User: The target is a bacterial 4Fe-4S ferredoxin-type domain-containing protein.

Target sequence: MYTGIMSKCSEDPGVITPVIDPSRCDGKAECVDVCPYDVFDLGILPPEQRTGLGFMTKVKGTLNGWKQGLVVHGDQCRACGLCVVACPEKAIRLSKY

Starting antibody Fv, numbered sequentially along each chain: VH: QVQLVESGGVVVQPGGSLRLSCAASGFDFDDYYMHWVRQAPGKGLEWVSLISKSSNLIHYSDSVKGRFTISRDNSKNSLYLQMNSLRTEDTALYYCAKQKRRSGKGKYFDAWGQGTLVTVSS VL: QSVLTQPPSASGTPGQRVTISCSGSSANIGRHGVNWYQHLPGTAPKLLIYSNNNRPSGVPDRFSGSKSGTSASLAISGLQSEDEADYYCAAAADYITWVFGGGTKLTVL

Predicted starting complex, target first:
């Protein structure tokens, strides 16, 4: 049971944004489904973002077609924390916009 | 096609316990948030609980929090509700429901079961 | 006492247009929109309208929905005897939870 996360989202967007760690993300799309605002979408990690990743991450990416959650409207984030809680891979943290 | 079948509803005494099951077929069960919704006799629908795809996010209505536990087994395409410390006001038809989301179109329940009846009575 | 307010009953004759209202707040309908469900007792509830005014495949176009601010309406044109059912509005609330209206029993006279 996770009762502390159910507190109110901020009323002001654009102060905090989520950051996805591509080395941890596996395309489960929990963040897309849980976010009450359209901050995330499932997509293909752009090739320019692949070059800094470790060998095992590149193997996983190649096998799953580079599918992962992407932050597409980070300016709409209201720091709810739901995406952090819902992510089974702990791939998401909240950061100053 | 898409089918949700609840089971386990019986008559129990106040203070008792009961476990409900919901068997899913016709869709990829582990891709969807699942919910329990109930309807007391002569009353409307009341949301009870949700569970995320990987069980990392779980939430309950205040009326059942601390007494009910939602769980799922994705390998068996099954959703569960463990109900403890049952009260007469928990008497209801219990539905499982599949949450769907479309980008820009919000979230909604696109499939429901027919329900299983729980009666809490001495 | 339901969070969303609906009239407890509505009626019409075949061929008429009937509307069912649903009143909520900024925390539910206002923020998240509204869905409508048809329920024939003894059967599974059925989705009629999602995201205020969208019909899923298989729902006749005589069913329509609208939203204005924190209020919503379901309209049924060309009323038919099989439309006799309970109708519920619903909305997400507290970002991930759900609230329902008290339901409207529609009688076709």

Reply: All structures and binding effects discussed here are computed, not measured.

User: What happens in the first round, with heavy glutamine 99 to asparagine?

Reply: The mutation is predicted to be deleterious. Heavy Gln99, in CDR-H3, only grazes target Asp33, and the shorter amide leaves no reliably placed complex. So faint a contact does not explain the loss.

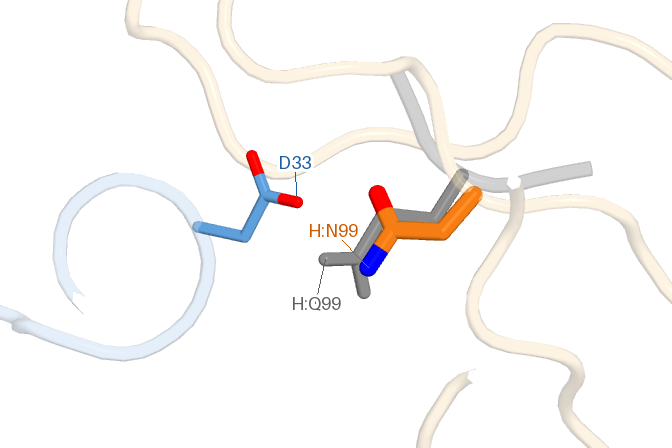
Heavy glutamine 99 to asparagine beside target Asp33, with the old side chain gray, the new one orange and target residues blue. These views use one predicted model apiece and draw its polar contacts as dashes; the text follows the consensus of the predictions, so the two can differ.

User: What about heavy tyrosine 33 to arginine, heavy leucine 57 to glycine and light tyrosine 95 to arginine?

Reply: The calculation strongly disfavors them. In the parent sequence, the best design so far, heavy Tyr33 hydrogen-bonds to target Glu30 and rests against Asp33 and Val34. Heavy Leu57 meets target Val34 and Ala86, and light Tyr95 meets target Lys8 and Cys9. The variant's placement is uncertain, but losing so much nonpolar surface plausibly hurts.

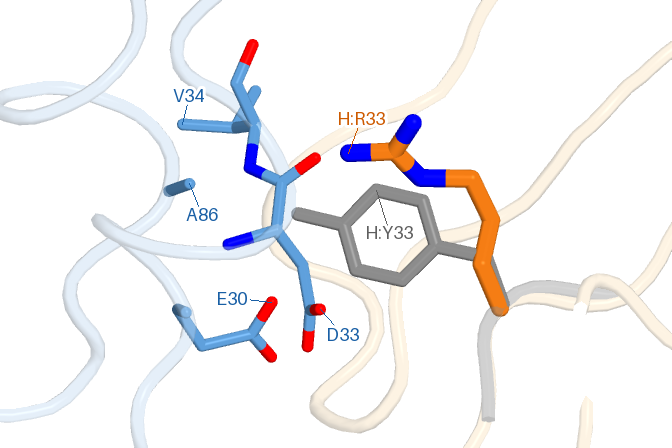
Heavy tyrosine 33 to arginine, overlaid on the parent pose, with target Glu30, Asp33, Val34 and Ala86.

User: And heavy aspartate 31 to tyrosine, tyrosine 33 to asparagine and histidine 59 to tryptophan?

Reply: This variant is expected to be a weaker binder, and has no dependable pose. Heavy Asp31 only brushes target Asp33 and heavy His59 has no steady partner, so the lost ring at heavy position 33 is the likeliest cause.

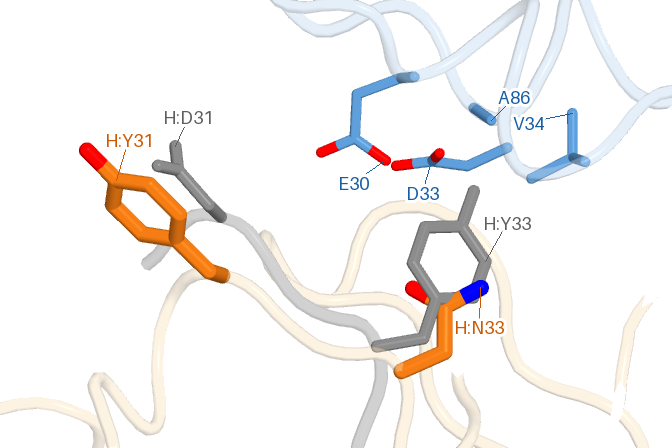
Heavy tyrosine 33 to asparagine and aspartate 31 to tyrosine, with target Glu30, Asp33, Val34 and Ala86.

User: How do heavy tyrosine 33 to phenylalanine, heavy serine 52 to threonine and light alanine 93 to aspartate fare?

Reply: They are predicted to be highly beneficial, and all three enter the parent sequence. Heavy Phe33, in CDR-H1, gives up the hydrogen bond to target Glu30 but keeps its ring against Asp33 and Val34. Heavy Thr52 grazes target Glu30 as serine does, and light position 93 still has no steady contact.

Elsewhere, heavy Gln99 gains a hydrogen bond to the target Asp33 backbone, heavy Lys107 leans on that same residue, and heavy Arg101 forms a salt bridge with target Asp41, while light Tyr95 leaves target Cys9. The hydroxyl looks dispensable, but no single mutation can take the credit.

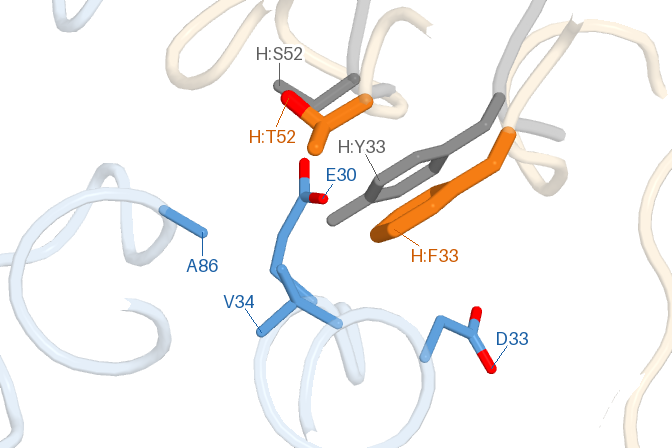
Heavy tyrosine 33 to phenylalanine and serine 52 to threonine, with target Glu30, Asp33, Val34 and Ala86.

User: What of heavy phenylalanine 33 to lysine, heavy serine 103 to asparagine and light isoleucine 96 to leucine?

Reply: The set is predicted to be very harmful, leaving no trustworthy pose. It removes the ring lying on target Asp33 and Val34, the serine hydrogen-bonded to target Asp41, and the isoleucine against target Pro36 and Leu82. Lysine's charge might suit an acidic patch, but its flexible chain probably replaces a flat ring poorly.

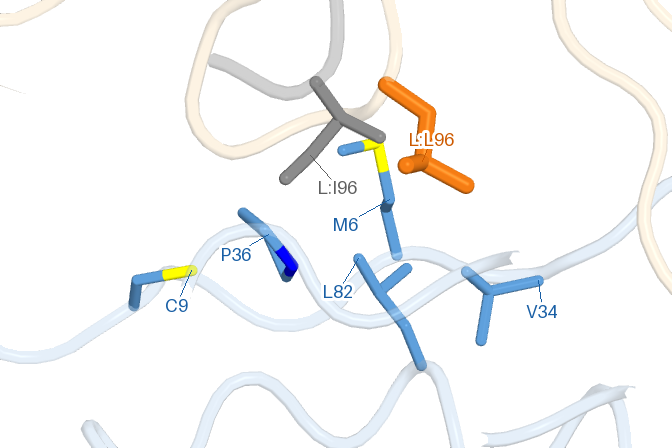
Light isoleucine 96 to leucine, with target Met6, Cys9, Val34, Pro36 and Leu82.

User: Next, heavy threonine 52 to histidine, asparagine 56 to phenylalanine and leucine 57 to tyrosine?

Reply: A much weaker binder is expected. In the parent sequence, heavy Thr52 skims target Glu30, heavy Asn56 lies on target Ala86 and Pro88, and heavy Leu57 covers target Leu82, Val85 and Ala86. Three new rings may crowd CDR-H2, though there is no reliable pose to confirm it.

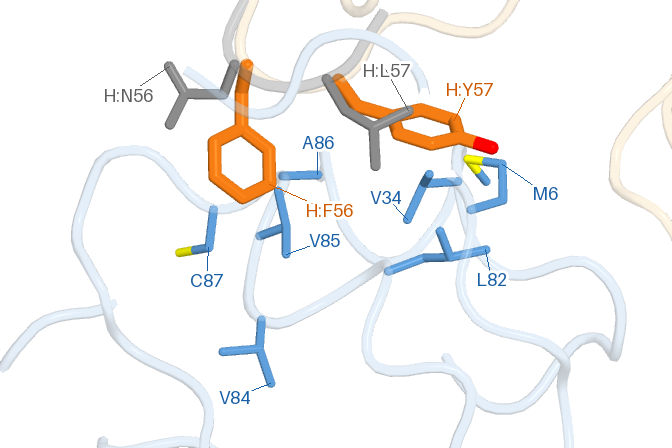
Heavy asparagine 56 to phenylalanine and leucine 57 to tyrosine, overlaid on the parent pose, near target Leu82, Val85 and Ala86.

User: And heavy phenylalanine 33 to lysine, heavy lysine 53 to valine and light aspartate 94 to serine?

Reply: These are strongly disfavored by the calculation, and the new contacts are uncertain. Besides the ring, the variant loses heavy Lys53, which pairs with target Asp33 and hydrogen-bonds to the target Lys28 backbone, and light Asp94, which hydrogen-bonds to target Tyr37. Any of these could matter.

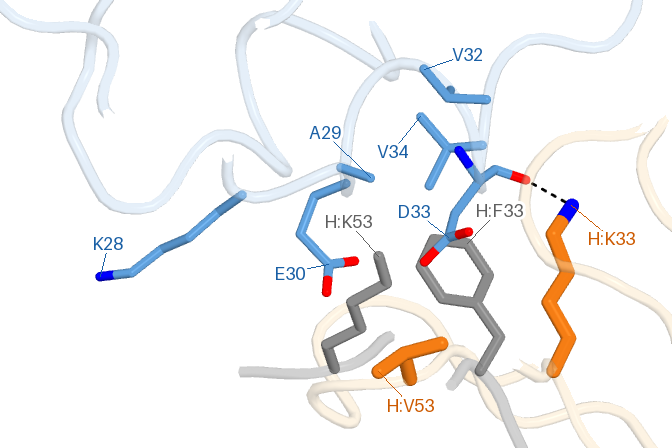
Heavy lysine 53 to valine and phenylalanine 33 to lysine, near target Lys28, Glu30, Asp33 and Val34.

User: What does heavy glycine 106 to tryptophan do alone?

Reply: It is predicted to be neutral, and is not kept. Neither residue steadily touches the target, which may be why the bulk is tolerated. Other contacts trade off: light Arg31 gains a salt bridge to target Glu11, for instance, while heavy Arg101 loses its bridge to target Asp41.

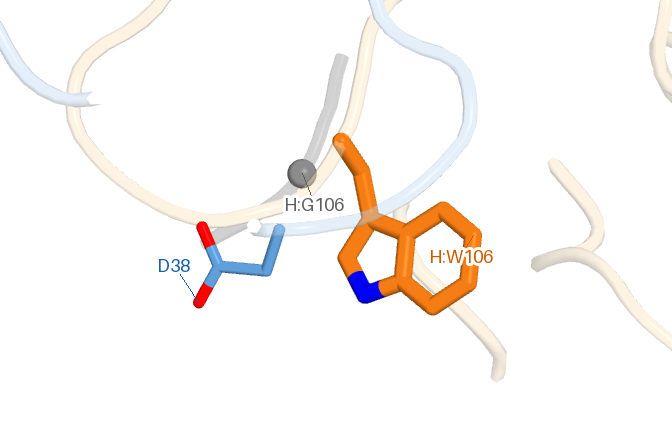
Heavy glycine 106 to tryptophan, with target Asp38.

User: How about heavy lysine 53 to histidine, heavy serine 54 to asparagine and light isoleucine 96 to tryptophan?

Reply: This round is predicted to be severely deleterious, with no well-defined complex. Histidine, mostly uncharged, is unlikely to keep the salt bridge to target Asp33. Larger residues may also disturb heavy Ser54's hydrogen bonding to target Glu30 and light Ile96's fit against target Pro36 and Leu82.

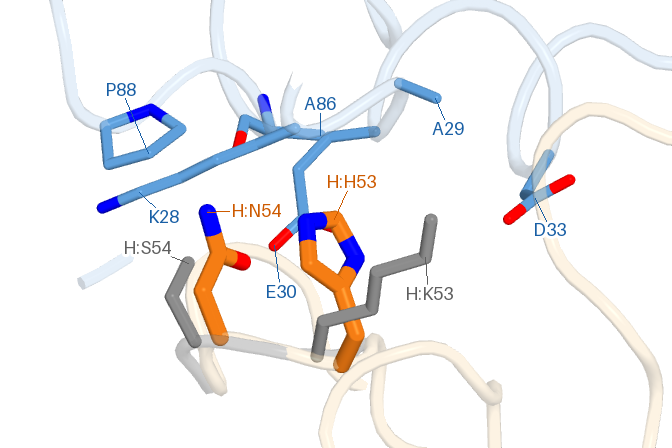
Heavy lysine 53 to histidine and serine 54 to asparagine, overlaid on the parent pose, near target Lys28, Glu30, Asp33 and Pro88.

User: And heavy lysine 53 to leucine, asparagine 56 to serine and leucine 57 to valine?

Reply: The calculation heavily disfavors the trio and cannot place it with confidence. The charge facing target Asp33 disappears, and the shorter side chains at heavy positions 56 and 57 may no longer reach the nonpolar surface around target Ala86.

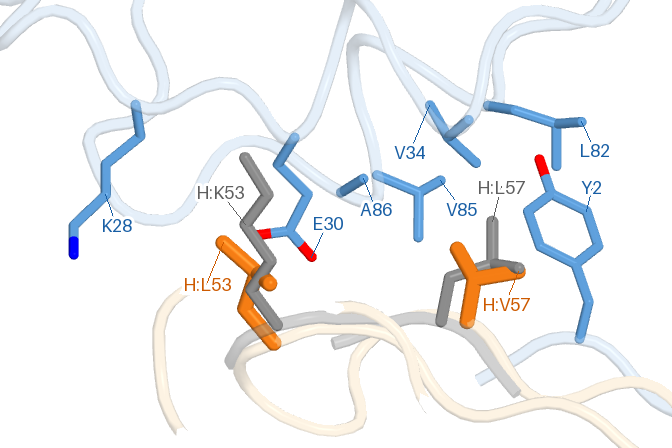
Heavy leucine 57 to valine and lysine 53 to leucine, near target Lys28, Glu30, Leu82, Val85 and Ala86.

User: What follows from heavy phenylalanine 33 to tryptophan, threonine 52 to asparagine and histidine 59 to arginine?

Reply: They are predicted to be harmful. Heavy Trp33 and Asn52 both hydrogen-bond to target Glu30, but heavy position 59 leaves target Met6, heavy Asn56 leaves target Pro88, and heavy Leu57 leaves target Leu82 and Val85. The added polar bonds apparently do not repay the lost packing.

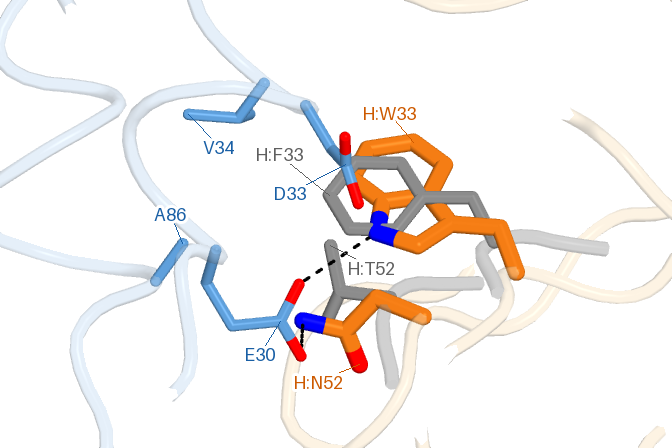
Heavy phenylalanine 33 to tryptophan and threonine 52 to asparagine, with target Glu30, Asp33, Val34 and Ala86.

User: What about heavy serine 55 to arginine, leucine 57 to tyrosine and glycine 106 to threonine?

Reply: These are predicted to be harmless, but the parent sequence stays. Heavy Arg55 and Thr106 have no steady partners, and heavy Tyr57 keeps target Leu82 while losing Val85 and Ala86. Tyrosine thus seems tolerable here, suggesting that the earlier three-ring variant suffers from its other mutations or their combination.

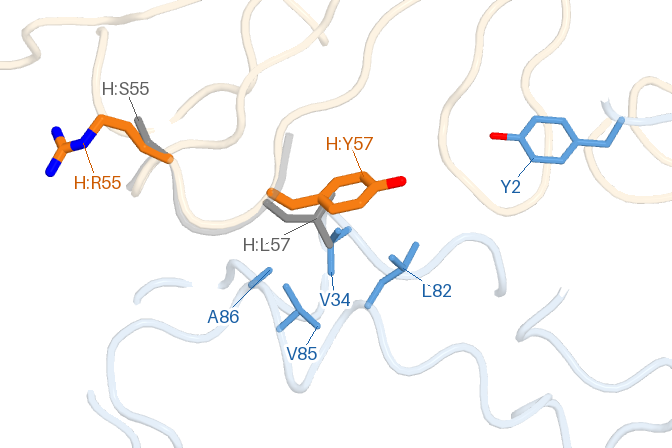
Heavy leucine 57 to tyrosine and serine 55 to arginine, with target Tyr2, Val34, Leu82, Val85 and Ala86.

User: And heavy leucine 57 to lysine, heavy glycine 106 to alanine and light arginine 31 to isoleucine?

Reply: The result is expected to be a weaker binder. Light Ile31 removes a positive charge near target Arg78 and touches target Tyr37, but heavy Lys57 retains only target Ala86, and the pose shifts. A charge probably suits that hydrophobic patch poorly.

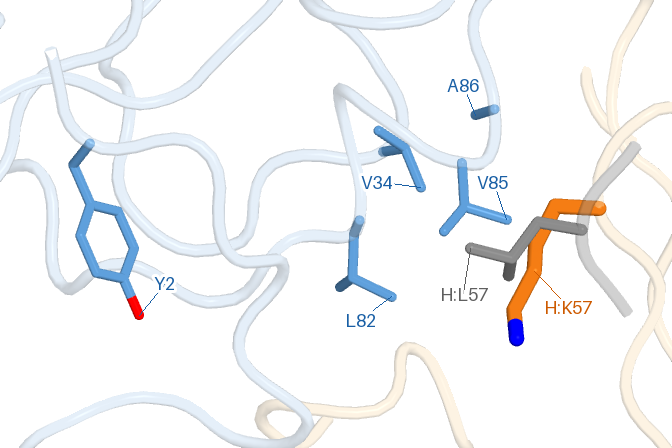
Heavy leucine 57 to lysine, with target Tyr2, Val34, Leu82, Val85 and Ala86.

User: What does light alanine 92 to leucine do?

Reply: It is favored by the calculation and joins the parent sequence. Alanine at this CDR-L3 position has no steady contact, whereas leucine reaches target Pro36, a natural nonpolar partner. Heavy Phe33 adds contact with target Glu30. CDR-H3 also rearranges: heavy Arg102 takes over target Val32 from heavy Arg101 and bonds through its backbone to target Asp33, while the links to target Asp41 go.

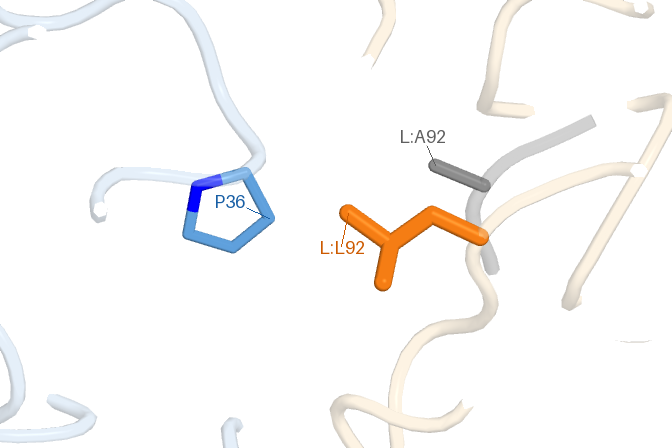
Light alanine 92 to leucine, with target Pro36.

User: And heavy threonine 52 to isoleucine?

Reply: That mutation is predicted to be deleterious. Isoleucine presses on target Glu30 and Ala86, which threonine only skims, but heavy Ser54 and Asn56 lose target Pro88, and heavy Leu57 loses target Ala86. The extra bulk seems to displace its neighbors.

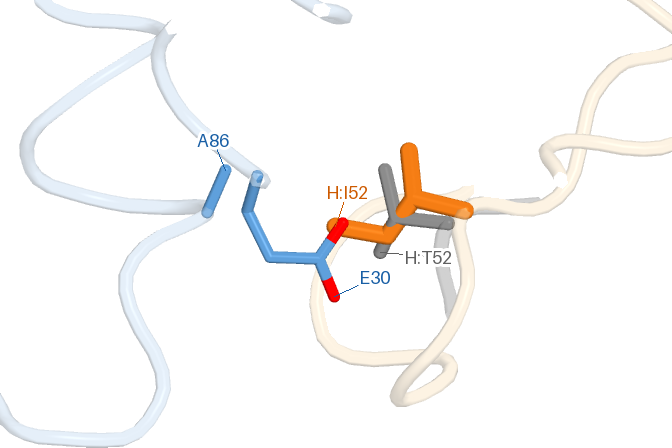
Heavy threonine 52 to isoleucine, with target Glu30 and Ala86.

User: How do heavy phenylalanine 33 to tryptophan, serine 54 to phenylalanine and asparagine 56 to tyrosine fare?

Reply: The calculation disfavors them. Heavy Phe54 touches target Lys28 and Pro88 but forfeits serine's hydrogen bonding to Glu30, which heavy Trp33's new bond there may not replace. Heavy Tyr56 keeps asparagine's partners, while heavy Leu57 loses target Leu82 and heavy Gln99 its bond to target Asp33.

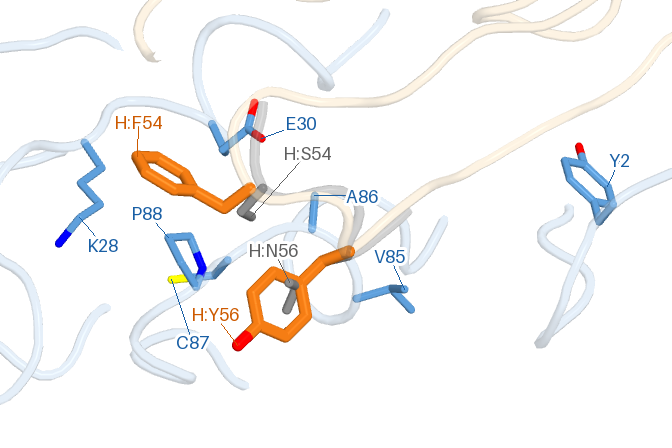
Heavy asparagine 56 to tyrosine and serine 54 to phenylalanine, near target Lys28, Glu30, Ala86 and Pro88.

User: What about heavy lysine 53 to leucine by itself?

Reply: A weaker binder is expected. Leucine lies against target Lys28 and Glu30 but can form neither the salt bridge to Asp33 nor the hydrogen bond to the Lys28 backbone. Heavy Arg101 pairs with target Asp33 instead, apparently without making up the difference.

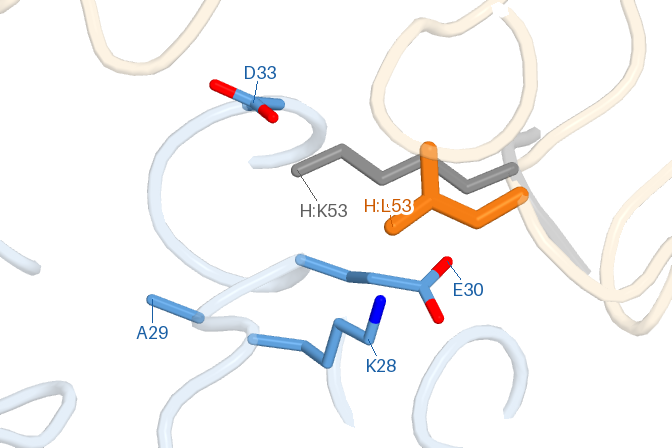
Heavy lysine 53 to leucine, with target Lys28, Ala29, Glu30 and Asp33.

User: And heavy arginine 101 to lysine, heavy serine 103 to asparagine and light leucine 92 to alanine?

Reply: Together they are predicted to be very harmful. Both original heavy residues only brush target Asp33, while light Ala92 surrenders target Pro36. Heavy Arg102, Lys105 and Lys107 lose contacts with target Leu42, Asp38 and Val32, respectively, although heavy Arg102 gains a salt bridge to target Asp38. Losing the leucine probably explains part of the drop.

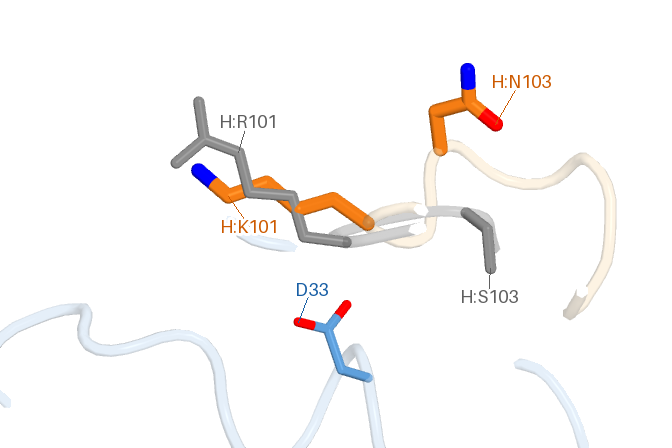
Heavy arginine 101 to lysine and serine 103 to asparagine, with target Asp33.

User: Which design is best overall, and what does this target want?

Reply: The best carries heavy tyrosine 33 to phenylalanine, heavy serine 52 to threonine, light alanine 92 to leucine and light alanine 93 to aspartate. It is expected to be a much stronger binder than the start, with moderate confidence in its modelled interface.

Its sequence: VH: QVQLVESGGVVVQPGGSLRLSCAASGFDFDDYFMHWVRQAPGKGLEWVSLITKSSNLIHYSDSVKGRFTISRDNSKNSLYLQMNSLRTEDTALYYCAKQKRRSGKGKYFDAWGQGTLVTVSS VL: QSVLTQPPSASGTPGQRVTISCSGSSANIGRHGVNWYQHLPGTAPKLLIYSNNNRPSGVPDRFSGSKSGTSASLAISGLQSEDEADYYCAALDDYITWVFGGGTKLTVL

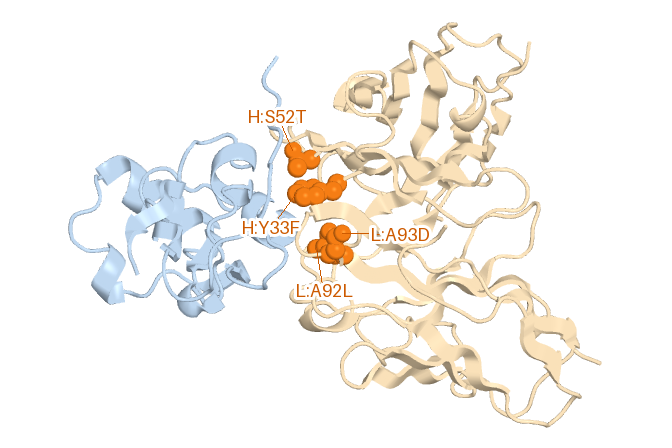
The whole final complex, with the target pale blue, the binder pale orange and side chains that differ from the start as orange spheres.

Around target Glu30, Asp33 and Val34, the predictions favor phenylalanine at heavy 33, a salt-bridging lysine at heavy 53 and a small hydrogen-bonding serine at heavy 54. Heavy Gln99 and Lys107 bond to the nearby target backbone. They also favor hydrophobic side chains at light 92 and 96 against target Pro36, and at heavy 57 against the target's Leu82 helix.

Single mutations support heavy Thr52, Lys53 and Gln99 and light Leu92; the other preferences are inferred from combinations and contacts. The predictions argue against extra bulk at heavy 52 or 54, charge at heavy 33 or 57, removing the charge at heavy 53, and trading nonpolar packing for additional hydrogen bonds.